Side-chain replacements in an antibody Fv directed at a ribonuclease P protein

The starting design was an antibody Fv modelled against the protein component of ribonuclease P from the Bacteroidota/Chlorobiota group, with CDR-H2, CDR-H3, CDR-L1 and CDR-L3 lying across two target helices and an adjacent loop. All structures were predicted, and every binding outcome was computed from them, not measured.

Target: MSQKLPKSEILRSKKIIQELFQASSSFLYLYPLQIRWISGKAGNSESNTFPQVLFVVPKKKFKKAVLRNLLRRRLKEVYRKNKASFAEKLFQMQYLAIIYIAKEPLSYQEIEKSFCTLLSKETEPKKSE

Starting design: VH: QVQLVESGPGLVQPSQSLSITCTVSGFSLTDNSIHWVRQSPGKGLEWLGVIFSFGKSLYNAAFISRLSITKDNSKSQVFFKMNSLQPNDTAVYYCDRRRSGDKYDSYWGQGTLVTVSA VL: DVLMTQSPLSLPVSLGDQASISCRSSQTLQNSYGNALLEWYLQKPGQSPKLLIYKISNRYYGVPDRFSGSGSGTDFTLKISRVEAEDLGVYYCFQMFGLPWTFGGGTKLEIK

Predicted complex (target, then binder):
């Protein structure tokens, strides 16, 4: 059950997506991934609420849609299978973007290792300044 | 010294609500998560939920319809409420402190026995 | 739910014996990152559980080196190289890989 990615957790708001990519947003980097997030408000007491999440594979680096869709599915699957393990970290976020930044298509396992490592770190977020 | 003390009613009638307060000292609720676990002869140890340092809660899905975990950081208190108790909810209820982040630093209170009369 | 099955349920020993306690999960607790979120606890009579081992094999602060954890995938083991009287009690494994997080049924370490 904790490995689901329900429609309510998919980030679709154009305004919020634009905010996620602003210079002031928090991010962490570990090849082949970058994650960017907006923190939840202090005092929010909502229960069992994972962030709304966006999965990005840049068209500039991958011209074929089939390949972009494959990589996006890998990102989604890595997230789904690991979200329960990182619930504490994820619950601090209201919005999250997971961005594929490598030029070559890497395996599920390589992507998973990077994602889990990024979420394992104690937060010393760097903002785009 | 890290301390957690659960304070509950002892005896609860069927269908009534359970309220337990976990009073903490030696650490801040703004830097630590508090988990709730119960222990019964029939079901052993069951994880019930957690309230994170930043105030959000995550509940075991089996309990989500009747469980509320909240806190008051300034009073160093965490409040556990569970509705619609039945005799099989009879257990020792524990609060368990863990540091926020990737540190694994579990420390349990002594527990409080809650009996739901048959 | 991830079911955690411990064996044996009861493990009678003499002081100084080696003890080995098994925990098996109904699903793999590991991924390509490698570290399962599996813990071991000891509950002594009349006490609350105390953390012994985290992330399969890491001893918590103050835990003697006669305790060791190992395993991967679905099979995990806690070993005590020389049992002492203070080691008696019930041992539990606990997983934080899949929600809800779940405990094993316990293994009672006792004097034969």

Numbering is sequential along each chain; binder residues are marked VH or VL, and unmarked residues are the target's. CDR-H2 covered Phe91 and the loop around Asn48, VH Ser33 and Ser100 hydrogen-bonded to Glu88, and VL met the helices near Ser85 and Glu112. Each round modified the best design so far, termed the reference.

Round 1. VH I34V+S57A and VL L37N were applied. VH Ile34 had no stable contact, VH Ser57 shared a backbone hydrogen bond with Asn48, and VL Leu37 rested on Ser85. The predicted interface became neither stronger nor weaker, and the reference stood. VH Ala57 kept the bond, which needs no particular side chain. VH Val34 and VL Asn37 made no stable contact, suggesting that the leucine had contributed little here.

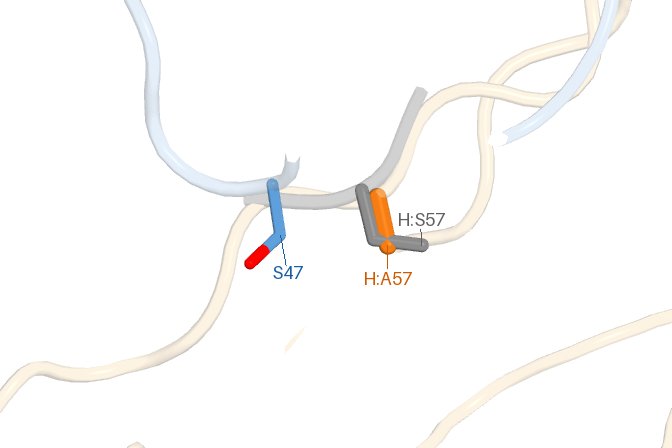
VH S57A near Ser47, with the old side chain in gray, the new one in orange and target residues in blue. Here and below, any dashes link polar atoms that lie close in one sampled model; a bond that most other predictions lack is treated as absent in the text.

Round 2. VH L58F replaced a leucine lying against Asn48 and Phe91. The prediction was a far worse binder, which was discarded. No reliable pose emerged, so new contacts could not be assigned; the rigid ring may have been too large for the space.

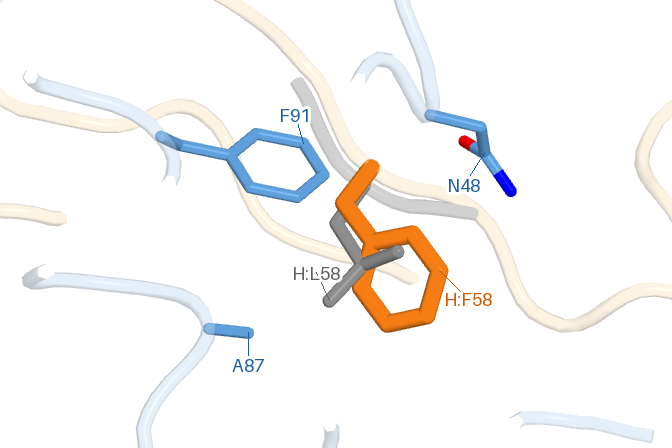
VH L58F laid onto the earlier pose, with Asn48, Ala87 and Phe91.

Round 3. VH S33N+S100Y and VL L37N replaced both serines bonded to Glu88 and the leucine on Ser85. With these in place, the model fell far short of the reference, and they were dropped. VH Asn33 retained its hydrogen bond, but VH Tyr100 merely leaned on Glu88, and VL Asn37 grazed Ser85. VL L37N having been tolerated before, a bulky ring crowding the carboxylate was a plausible, unproven cause.

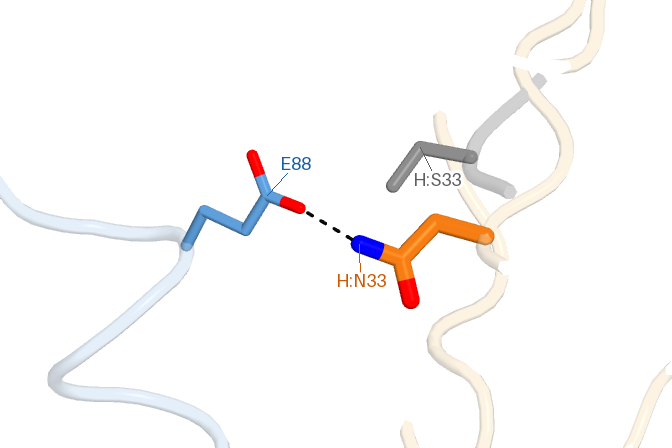
VH S33N beside Glu88.

Round 4. In VH F52P+L58I+K103R, VH Phe52 had covered Ala87, Glu88 and Phe91, VH Leu58 had touched Asn48 and Phe91, and VH Lys103 had no regular partner. The predicted interface weakened, and the set was rejected. In a shifted pose, VH Pro52 only brushed Gln92, VH Ile58 met Glu88 and Phe91, and VH Arg103 stayed free. VH Phe54 also lost its contacts, so reduced aromatic cover around Phe91 may explain the result.

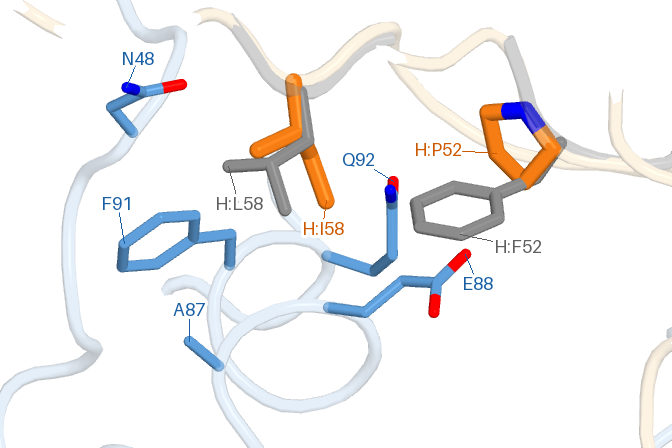
VH F52P+L58I with Asn48, Ala87, Glu88, Phe91 and Gln92, the old binder laid onto the new pose.

Round 5. VH S33N+S57R and VL F97Y altered residues hydrogen-bonded to Glu88, the Asn48 backbone and Ser85, respectively. The combination gave a better predicted binder and became the reference. VH Arg57 kept the Asn48 bond, lay along Ser45 and Ser47, and added bonds to the Ser45 and Glu46 backbones. VH Asn33 still bonded Glu88, while VL Tyr97 made only glancing contacts. A long hydrogen-bond donor plausibly suited the loop's exposed carbonyls, although no replacement was isolated.

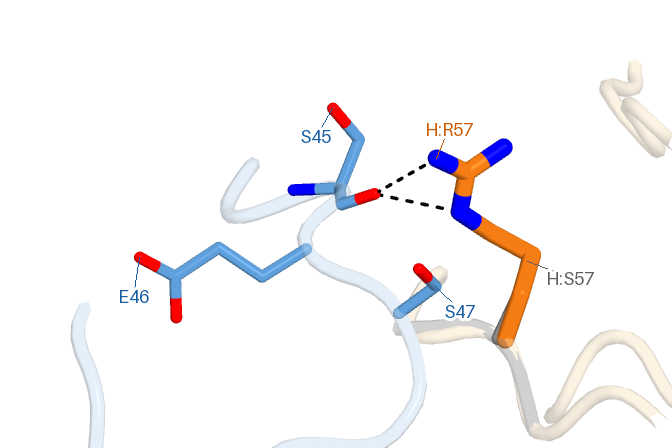
VH S57R with Ser45, Glu46 and Ser47.

Round 6. VH R99D and VL L37Q+Y97N followed. VH Arg99 had skimmed Ser85 and Glu88, VL Leu37 rested on Ser85, and VL Tyr97 lightly touched Gln3 and the helix around Ser85. The variant was predicted to underperform the reference and was set aside. The pose moved; VL Asn97 bonded to Ser85 through its backbone, VL Gln37 lost contact, and VH Asp99 lay near Glu122. Repulsion between those carboxylates may have contributed.

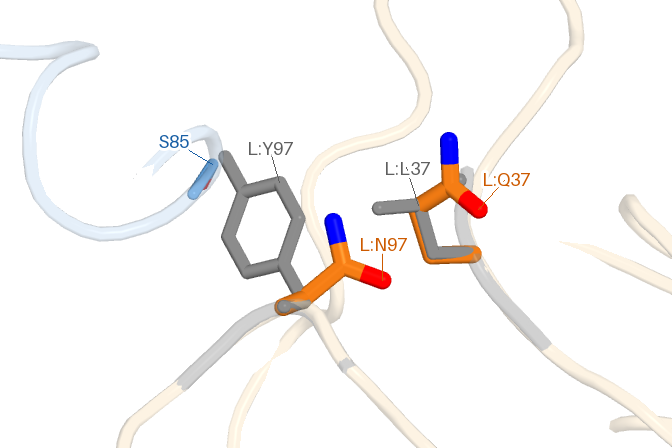
VL L37Q+Y97N near Ser85, the old binder laid onto the new pose.

Round 7. VL L99I replaced a leucine that contacted Ser2, Phe50 and Ala84 and hydrogen-bonded to Ser2 through its backbone. The computed interface became weaker, so leucine stayed. Isoleucine preserved the bond and the Ala84 contact but no longer nestled against Ser2 or Phe50, probably because branching nearer the backbone altered its reach.

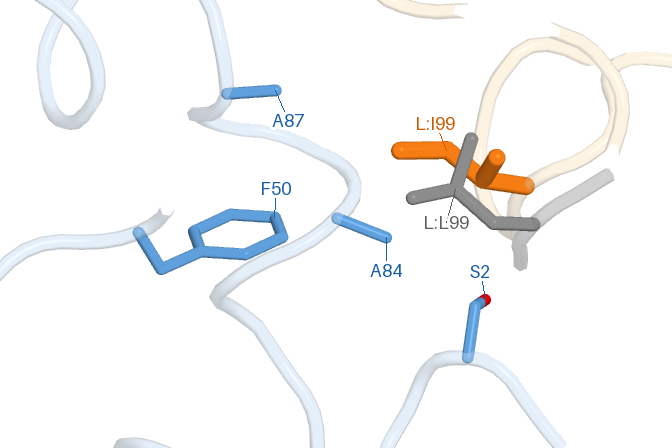
VL L99I with Ser2, Phe50, Ala84 and Ala87.

Round 8. VH F54A removed a ring lying on Phe91 and Gln92. This yielded a better predicted binder, adopted as the reference. The Fv resettled with VH Ala54 against Ser39, VH Phe52 reaching Gln92 and VH Lys56 forming a backbone bond with Gly40, although VH Asn33 released Glu88. Despite its own contacts, the ring had apparently kept CDR-H2 from a better seat.

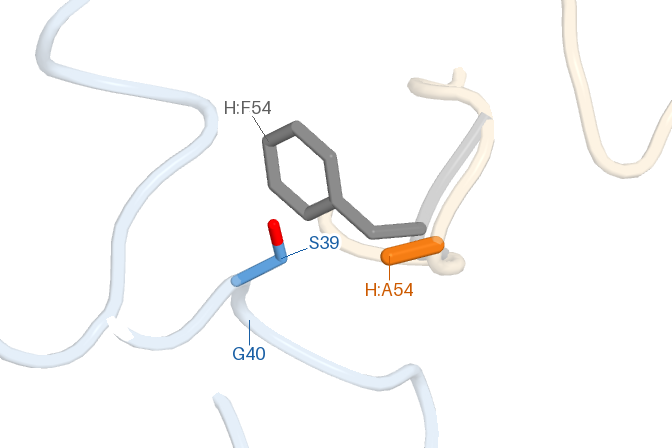
VH F54A with Ser39 and Gly40, the old binder laid onto the new pose.

Round 9. VH K56Q replaced a lysine that touched Gly40, Ser45 and Phe91 and hydrogen-bonded to Thr49 and the backbones of Gly40, Thr49, Phe91 and Met93. With glutamine, the design appeared to bind far less well in the prediction and was rejected. The pose shifted, and VH Gln56 kept only the Phe91 contact. A shorter, neutral amide presumably could not substitute for an ammonium group held among backbone carbonyls.

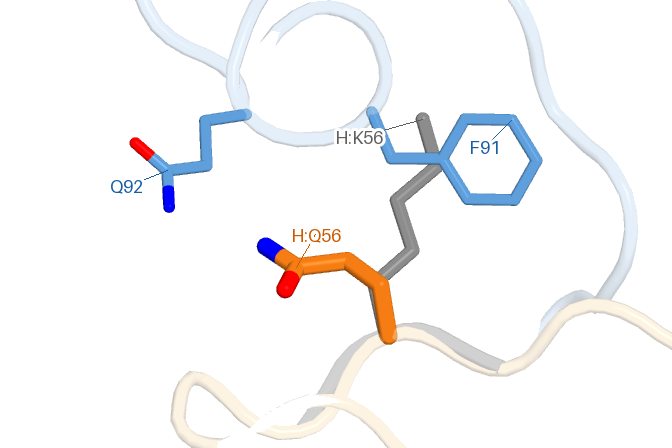
VH K56Q with Phe91 and Gln92, the old binder laid onto the new pose.

Round 10. VH D102W was combined with VL N31R+G34V+I56L. VH Asp102 had grazed Glu122, VL Asn31 had brushed Asn82, Ser85, Phe86 and Cys116, and VL Gly34 and Ile56 had no stable contacts. The predicted interface became stronger, and this design became the reference. In an adjusted pose, VH Trp102 lay among Leu28, Trp37, Lys89, Lys121 and Pro125. VL Arg31 met Phe86 and bonded to the Ser85 backbone, VL Val34 covered Phe86, Cys116 and Ser120, and VL Leu56 remained uninvolved. Burial of more nonpolar surface probably helped, but credit could not be apportioned.

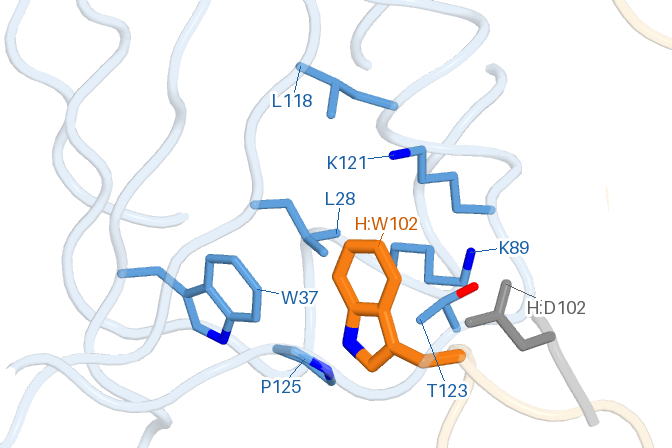
VH D102W with Leu28, Trp37, Lys89, Leu118, Lys121, Thr123 and Pro125, the old binder laid onto the new pose.

Round 11. VH R57F replaced an arginine whose only stable contact was now the backbone bond with Asn48. A worse binder was predicted, and arginine was retained. VH Phe57 leaned on Ser47 without that bond, while VH Tyr59 lost Ser47 and VH Ile64 lost Asn48. Serine, alanine and arginine had all supported the bond, so the ring probably disturbed the fit against this loop.

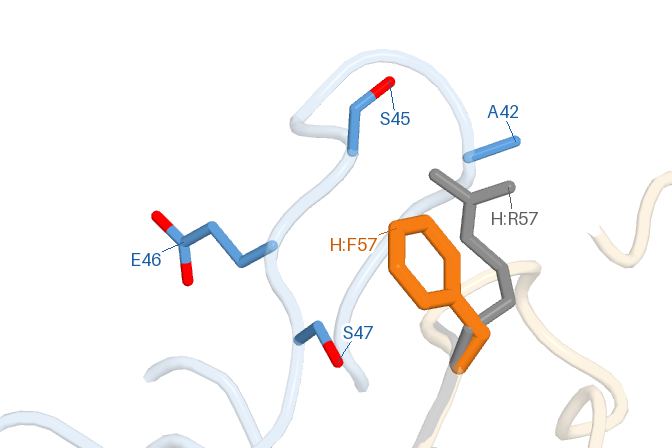
VH R57F with Ala42, Ser45, Glu46 and Ser47.

Round 12. VH A54F+W102E and VL R31N+V34G replaced the alanine on Ser39, the tryptophan in the Leu28 and Trp37 patch, and the two VL residues on Phe86. The modelled binder greatly underperformed the reference and was discarded. VH Glu102 and VL Gly34 had no stable partners, VL Asn31 turned to Asn82 and Glu112, and VH Phe54 returned to Phe91 and Gln92. In the shifted pose, VH Lys56 lost Gly40. The result was consistent with undoing the gains of rounds 8 and 10 together.

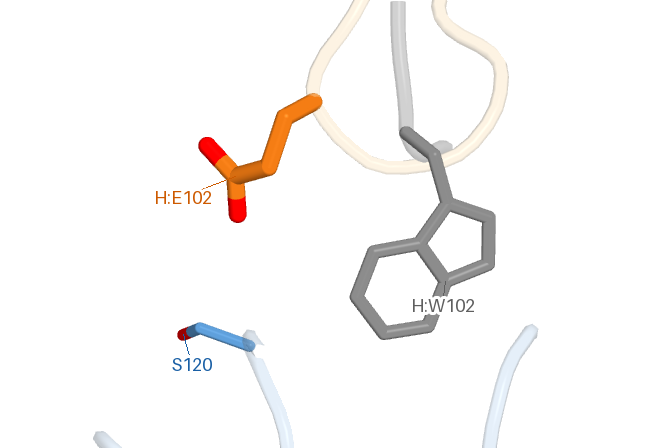
VH W102E with Ser120, the old binder laid onto the new pose.

Round 13. VH N33T replaced an asparagine that by now only grazed Gln92. Predicted binding was essentially unchanged, and the reference stood. Threonine made no stable contact, suggesting that this position mattered little in the current pose.

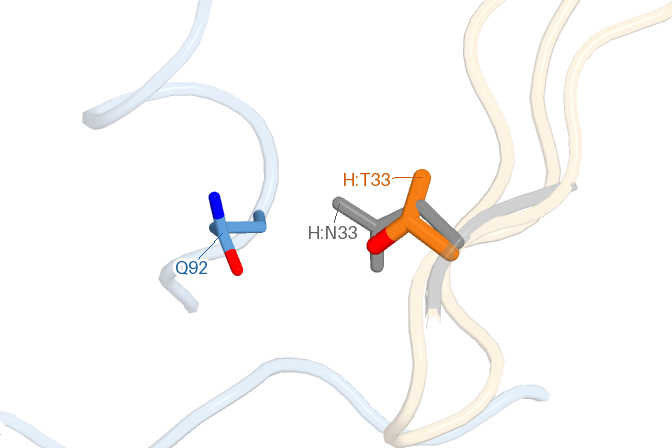
VH N33T near Gln92.

Round 14. VH Y59N+K103T and VL L37G were applied. VH Tyr59 had lain on Ser47 with a backbone bond to Asn48, VH Lys103 on Glu124, and VL Leu37 on Glu88. The design was predicted to bind less well and was not kept. VH Asn59 preserved only the backbone bond, VH Thr103 moved to Thr123, and VL Gly37 touched nothing. Shortening three side chains probably cost more packing than new contacts elsewhere restored.

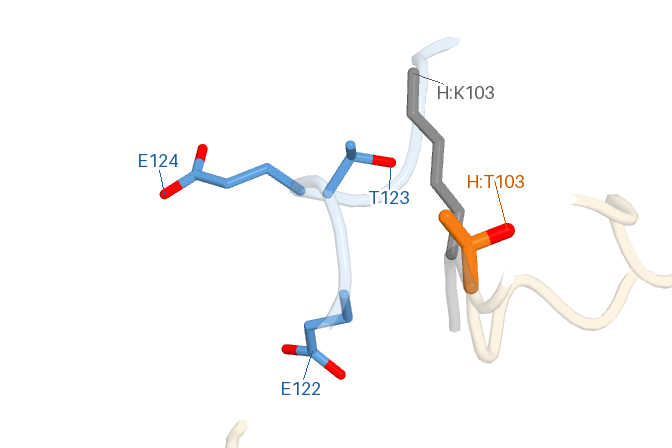
VH K103T with Glu122, Thr123 and Glu124.

Round 15. VL V34I enlarged the valine on Phe86, Cys116 and Ser120. With isoleucine in place, the model roughly matched the reference, and valine was kept. The same residues were contacted, while VL Lys55 lost a bond to Ser120; the extra carbon apparently added nothing useful.

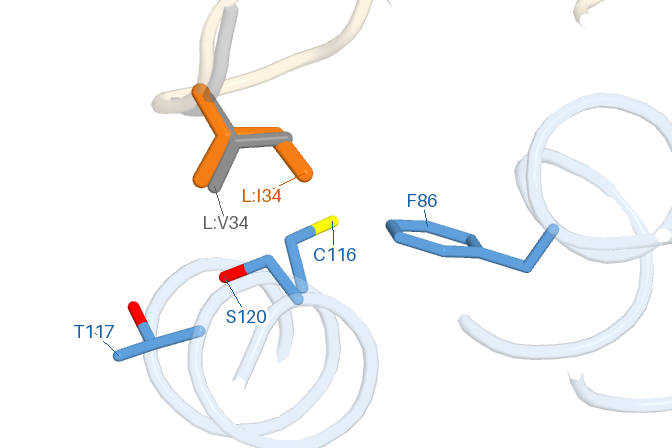
VL V34I with Phe86, Cys116, Thr117 and Ser120.

The best design was that of round 10, carrying VH S33N+F54A+S57R+D102W and VL N31R+G34V+I56L+F97Y. Its interface was modelled with confidence, and its predicted binding far exceeded that of the start.

Final design: VH: QVQLVESGPGLVQPSQSLSITCTVSGFSLTDNNIHWVRQSPGKGLEWLGVIFSAGKRLYNAAFISRLSITKDNSKSQVFFKMNSLQPNDTAVYYCDRRRSGWKYDSYWGQGTLVTVSA VL: DVLMTQSPLSLPVSLGDQASISCRSSQTLQRSYVNALLEWYLQKPGQSPKLLIYKLSNRYYGVPDRFSGSGSGTDFTLKISRVEAEDLGVYYCFQMYGLPWTFGGGTKLEIK

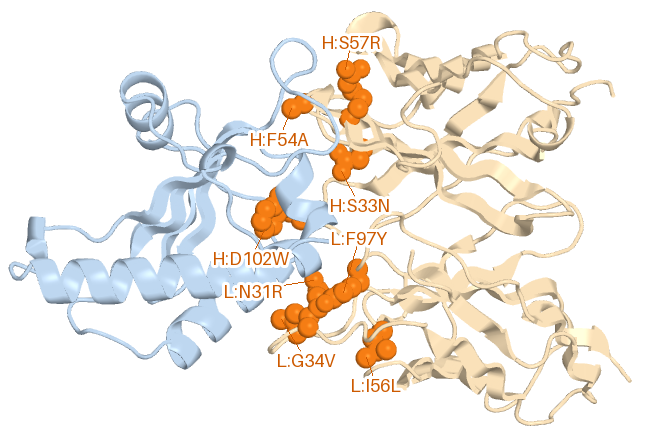
The final complex, target in pale blue and binder in pale orange, with side chains that differ from the start as orange spheres.

The predictions favored a CDR-H2 seated closely against Phe91 and the Asn48 loop. Single replacements supported a small residue at VH 54, lysine at VH 56 for its hydrogen-bond network, leucine at VH 58, arginine over phenylalanine at VH 57, and leucine over isoleucine at VL 99. Grouped replacements suggested keeping the rings at VH 52 and 59, and placing tryptophan at VH 102 against Leu28 and Trp37, arginine at VL 31 beside Ser85, and a branched aliphatic residue at VL 34 over Phe86. The models disfavored phenylalanine at VH 54, 57 or 58 and, less certainly, tyrosine at VH 100 and acidic residues at VH 99 or 102.